The target is ATP synthase subunit delta from Candidatus Cloacimonadota.

Target sequence: MIKNIIARRYAAALIETFPKKDLESLERQVKFFLQILGDEPSIEEFLTSPVSEDVHKREIIELLSKECGFSDQLHNFLLVLIDKERIFFLSDILNEIIRHIHAELDIFDFELLTAHEIDNKTYENIKSYIEKYVKGKVSITHIVNPNIKGGFFAFNDDLAINASIRNNLDALKRKF

Starting minibinder sequence: MKFKKFFKNKGYSEAYNKLHKDFLRIYQFFKRRKGGKKPPKKLRKLFLKLFESVDDKELKEQFKKALK

Co-folded model of the target and the binder:
Amino acid sequence: MIKNIIARRYAAALIETFPKKDLESLERQVKFFLQILGDEPSIEEFLTSPVSEDVHKREIIELLSKECGFSDQLHNFLLVLIDKERIFFLSDILNEIIRHIHAELDIFDFELLTAHEIDNKTYENIKSYIEKYVKGKVSITHIVNPNIKGGFFAFNDDLAINASIRNNLDALKRKF
Amino acid sequence: MKFKKFFKNKGYSEAYNKLHKDFLRIYQFFKRRKGGKKPPKKLRKLFLKLFESVDDKELKEQFKKALK
């Protein structure tokens, strides 16, 4: 979610310290960190608390870096966020890092809604359809929403692809 | 008025209670990752330091249990 120009500036600054070949590794580290923050929300609450001392925030970051195998660049970046009093924007910054990496790697982000769980073959068929539609690589966040009436709905900030599975398969057969 | 000074005057006790509860959960999170064994030495030192500042009787007992 891009609501904060500060998050965009910090994300850009971090990514500039990485050669392009290392951005996939950085993405994995950041996604794992986001997963950890989701698994135990008290970590982010502690890091962003106005009464937590900076020395204690740094100790938690050090422990997380060891447990998660963060690169020195990511570890130092998180310490900078503490030093500059920007750790309050941690989640926004982490999400913006992912968005920026995908832009650097020419990966389009989509949310995919389906009425039911789908098997891997169907998932890959939908992903391939979207990749053909945008003429590029995609990263999909899949959400099952029982309120969807058949087919799938794929969207991001720029695009919406609203299609029943039947209509999309028919179009694929006719054109490709 | 500085942002930090403002918070110091308006709800620090609520913030400290939440801080202690959040840290207890963090301590248990790392303990679970160690299979129930003692967490890393640095985390245990921080836990003991924060334990000294806990005023809530029930929360202090929770901290004591977690040290075992």

Every structure and every effect on binding described here comes from computation rather than experiment.

Once R25N is introduced into the starting binder, the predicted interaction strengthens. Arginine at this helix 1 position rests against target S42; asparagine keeps that contact and adds a hydrogen bond, while binder K42 stops packing against target E62. A short amide seems well suited to the small, polar serine. This variant becomes the reference, the design on which further mutations are made and judged.

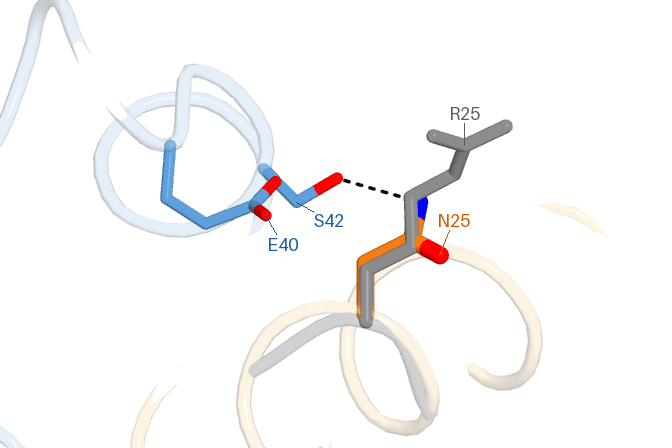
R25N, with the old side chain in gray, the new one in orange, and target E40 and S42 in blue. Dashes in these pictures mark polar contacts in a single prediction; only those that persist from model to model count as bonds in the text.

In the presence of F6R and S13R, modelled binding appears enhanced, and both mutations enter the reference. Neither loop position 6 nor helix 1 position 13 steadily touches the target, before or after, so the benefit may be indirect. Binder K34 gains a salt bridge to target E67, binder Y12 meets target V51 as it did at the start, and binder K42 approaches the like-charged target K66.

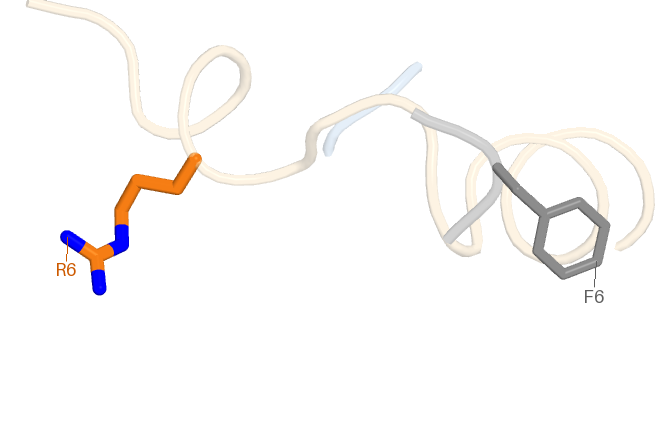
F6R, with the old binder superimposed on the new pose and no target residue near enough to draw.

Swapping in K4R and A15S is predicted to leave a weaker binder, so the reference stands. Loop position 4 makes no lasting contact in either form, whereas residue 15 in helix 1 lies against target V51 in both. A hydroxyl may be unwelcome beside this nonpolar valine, although the step does not separate the mutations.

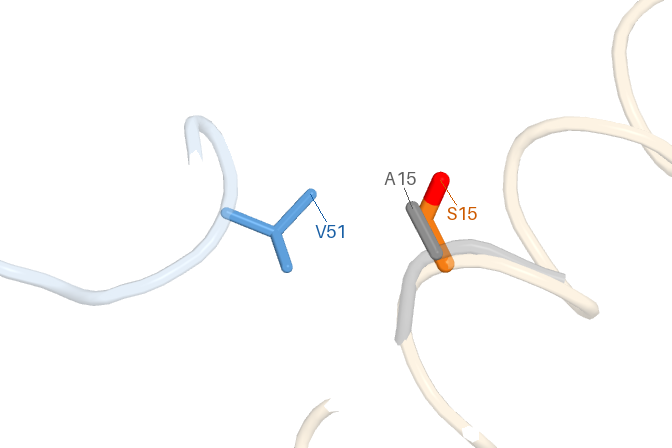
A15S beside target V51.

With L46I in place, the binder roughly matches the reference in predicted binding, and leucine is retained. The helix 2 isoleucine keeps the contact with target H56 and also reaches target E59. However, binder F30 and K34 lose hold of target E67, while binder K42 moves away from target K66. These gains and losses may cancel.

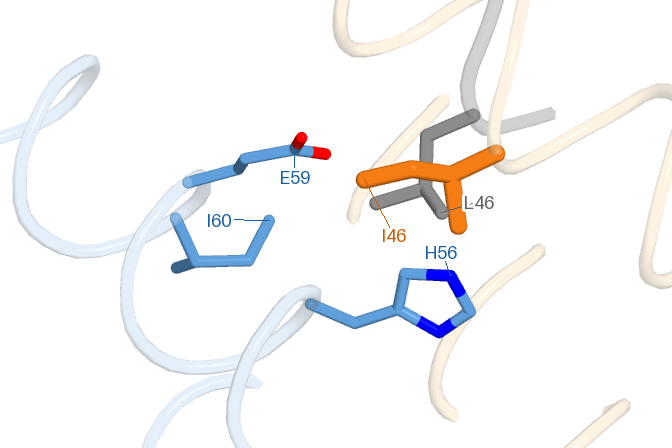
L46I with target H56, E59 and I60.

If K18Y and F30L are engineered into helix 1, the target is expected to find the binder a far looser partner. Tyrosine forfeits the salt bridge to target E45, and leucine retains target E67 but no longer reaches target L63 and L64. New packing by binder D22, F23 and L46 does not compensate. Lost charge pairing and lost hydrophobic coverage could both contribute, and neither mutation is kept.

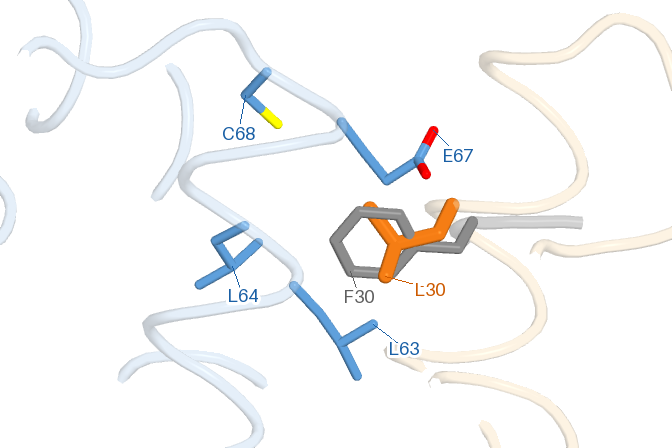
F30L with target L63, L64, E67 and C68.

Once Y16F is made, the computed interaction weakens, and the mutation is set aside. Either ring at this helix 1 position lies against target V51, and binder F23 even gains a contact with target I60. The contacts do not explain why removing the hydroxyl is costly.

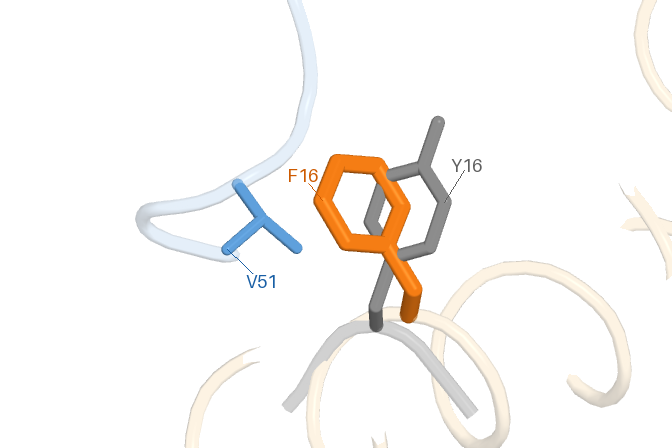
Y16F beside target V51.

In the presence of K21R and D22N, both in helix 1, predicted binding is diminished. Position 21 has no stable partner either way. Asparagine preserves the aspartate's packing and hydrogen bond with target S42, and replaces a like-charge approach to target E45 with a hydrogen bond. That exchange looks favorable, leaving the decline unexplained. The reference is unchanged.

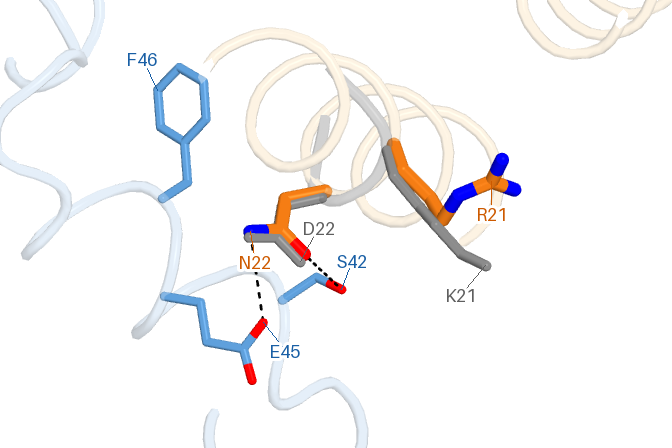
D22N and K21R with target S42, E45 and F46.

Swapping in K2R is expected to leave an about equally good binder, and it is not adopted. The loop lysine has no steady partner, and arginine only grazes target E53, probably too lightly for the opposite charges to matter. Binder K42 also parts from target K66, without evident benefit.

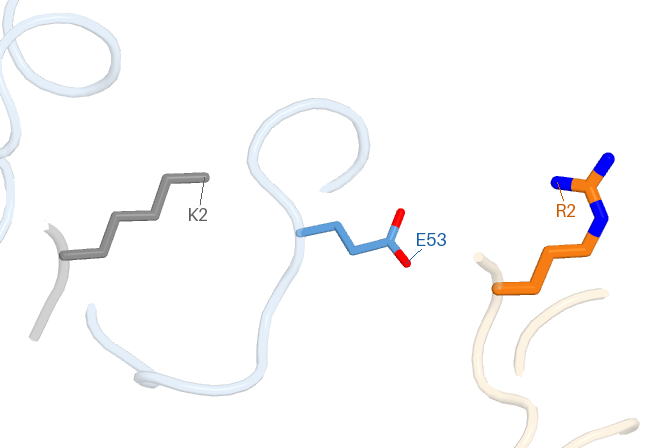
K2R near target E53, with the old binder superimposed on the new pose.

With F29A and L43F in place, the binder is predicted to underperform the reference, and both are dropped. In helix 1, F29 covers target I36, E40 and I43, whereas alanine reaches only E40. In helix 2, either residue at position 43 contacts target L63. Binder F23 and L46 gain packing, but binder N25 loses its packing against target S42. Uncovering the target isoleucines may be costly, as may accommodating a larger side chain at binder position 43.

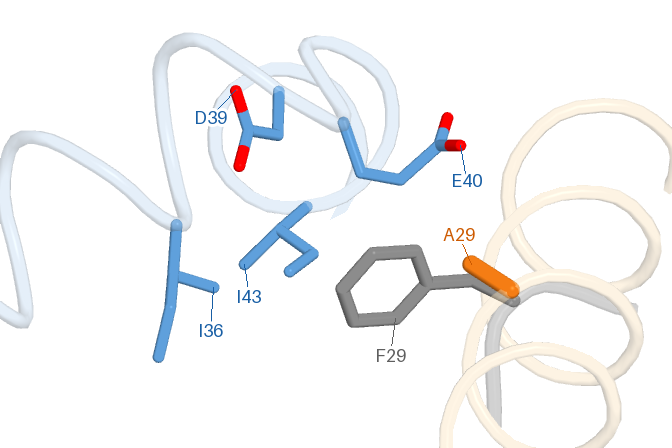
F29A with target I36, D39, E40 and I43.

If K2S is engineered into the binder, the target is predicted to find it an essentially unchanged partner. Neither lysine nor serine holds a contact from this loop position, consistent with its tolerance of arginine. The reference keeps K2.

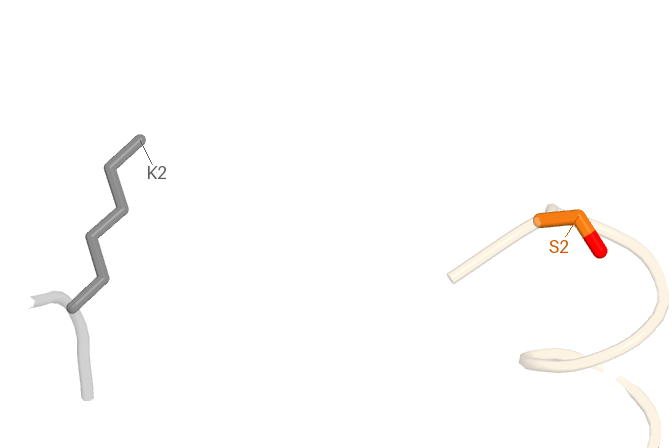
K2S, with the old binder overlaid on the new pose and no target residue within drawing distance.

Once K34R and L50F are introduced, the modelled interaction strengthens, and this variant becomes the reference. In helix 2, L50 only brushes target H56, but phenylalanine settles against both H56 and F46 of the target. In helix 1, arginine reduces the K34 salt bridge with target E67 to a glancing contact, and binder Y16 leaves target V51. The added aromatic packing is the likelier source of the gain, though neither mutation is tested alone.

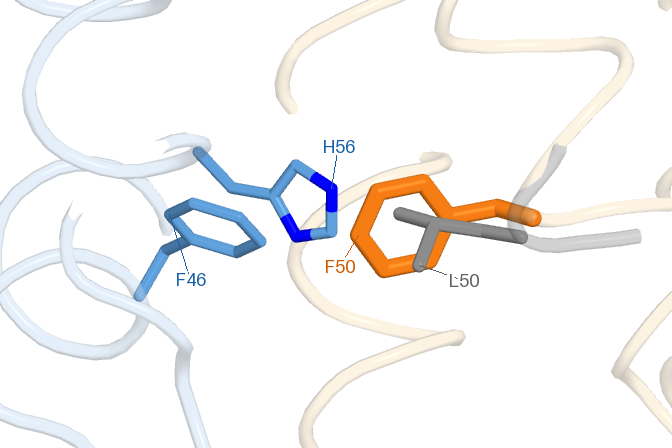
L50F with target F46 and H56.

In the presence of K18Y and I26T, computed binding appears diminished, and the pair is discarded. Tyrosine again removes the salt bridge to target E45. Isoleucine at position 26 of helix 1 spans target S42, I43 and F46, while the smaller, more polar threonine retains only I43. Either loss could account for the result, which new packing of binder D22 against target E45 and F46 does not offset.

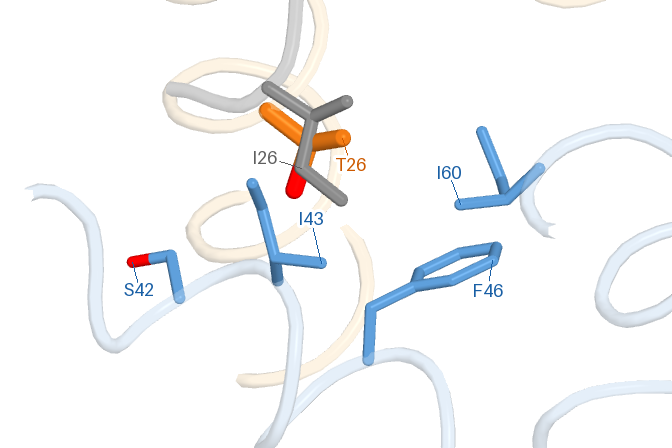
I26T with target S42, I43, F46 and I60.

Swapping in I26N alone is predicted to leave a far weaker binder, and isoleucine stays. The variant cannot be placed reliably on the target, so its contacts are unknown. Plausibly, an amide is poorly accommodated against the nonpolar target I43 and F46, a reading that also fits the decline in the step containing threonine.

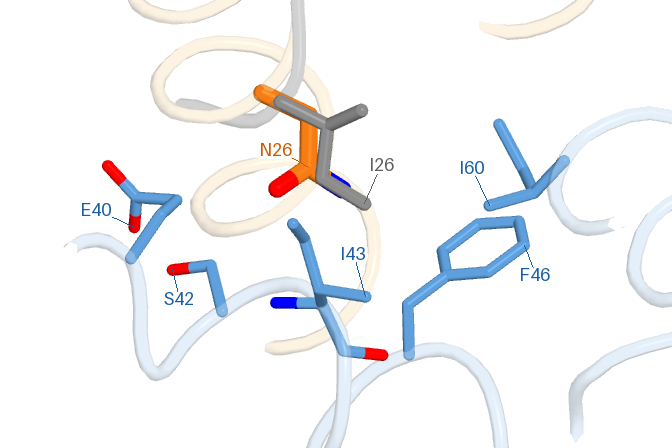
I26N, overlaid on the earlier design's pose, with target E40, S42, I43, F46 and I60.

With F29V and R32A in helix 1, the binder about matches the reference in computed affinity, and neither is carried forward. Valine keeps target E40 but gives up target I36 and I43, alanine loses the salt bridge to that same glutamate, and binder F23 gains target I60. The lost contacts thus seem dispensable here, which cautions against blaming the decline with F29A and L43F solely on the uncovered isoleucines.

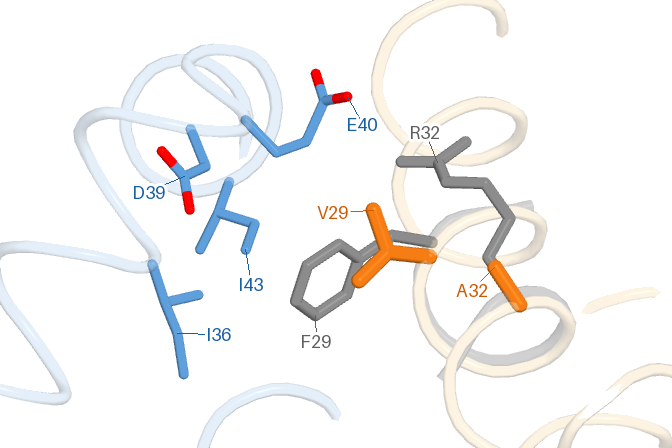
F29V and R32A with target I36, D39, E40 and I43.

If F23L and N25R are built into helix 1, the target is expected to find the binder a looser partner, so the reference holds. Leucine still contacts target F46. Arginine keeps the packing and hydrogen bond with target S42 and adds a salt bridge to target E40, while binder D22 and L46 gain packing. These contacts do not explain the decline, though it agrees with the first step's preference for asparagine; losing the ring at position 23 may also matter.

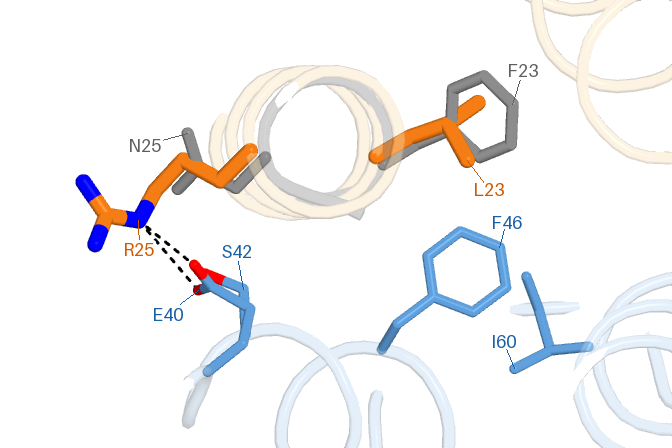
N25R and F23L with target E40, S42, F46 and I60.

Once F3Y is introduced, the predicted interaction persists much as before. Neither ring at this loop position steadily engages the target, so the added hydroxyl presumably has nothing to act on there. F3 is retained.

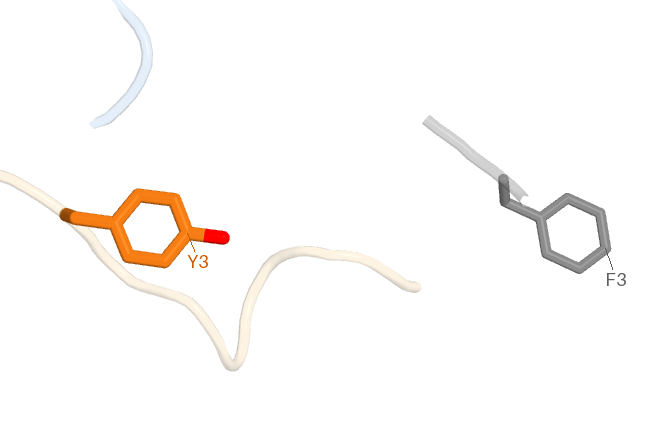
F3Y, with the old binder superimposed on the new pose and no target residue close enough to show.

In the presence of D22H and K57P, modelled binding appears largely unaffected, and neither is adopted. The helix 1 histidine maintains the contacts with target S42 and rests against target E45 without the aspartate's like charge, but binder K18 loses its salt bridge to that glutamate, perhaps offsetting any benefit. Position 57, in helix 3, has no steady contact as lysine or proline.

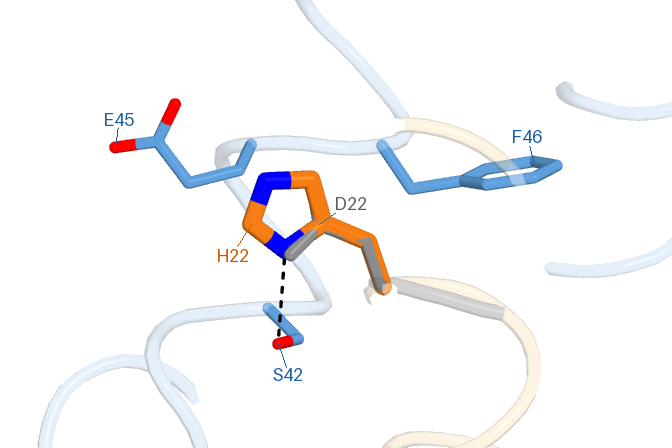
D22H with target S42, E45 and F46.

The best design overall carries F6R, S13R, R25N, K34R and L50F. Its interface is confidently modelled, and it is predicted to bind far better than the starting design.

Final sequence: MKFKKRFKNKGYREAYNKLHKDFLNIYQFFKRRRGGKKPPKKLRKLFLKFFESVDDKELKEQFKKALK

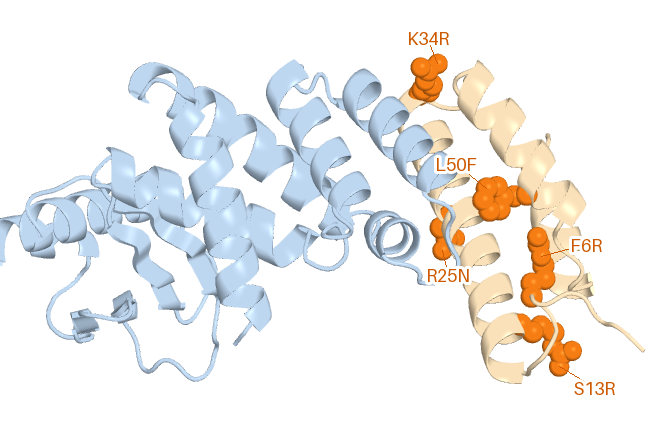
The final complex, with the target in pale blue, the binder in pale orange and the side chains that differ from the start as orange spheres.

Against this target, the predictions favor a hydrophobic face spread over helices 1 and 2. Binder L19, F23 and I26 gather around target F46, binder Y12 and A15 meet target V51, and binder F30, P40 and L43 cover target L63. The clearest need is a nonpolar side chain such as isoleucine at binder position 26. Phenylalanine at 30, phenylalanine at 50 reaching target F46 and H56, and alanine at 15 also appear preferred, although that evidence comes from paired mutations. Among the polar contacts, the predictions favor asparagine at 25 for its hydrogen bond to target S42, and possibly lysine at 18 opposite target E45.

They disfavor polar residues at binder position 26 and, for unclear reasons, Y16F; shrinking F30 and introducing K18Y are suspect as well. Binder loop positions 2 and 3 tolerate the substitutions tried but gain nothing from them. An extra salt bridge or the relief of a like-charge pairing does not reliably improve predicted binding, so preserving the hydrophobic face takes priority.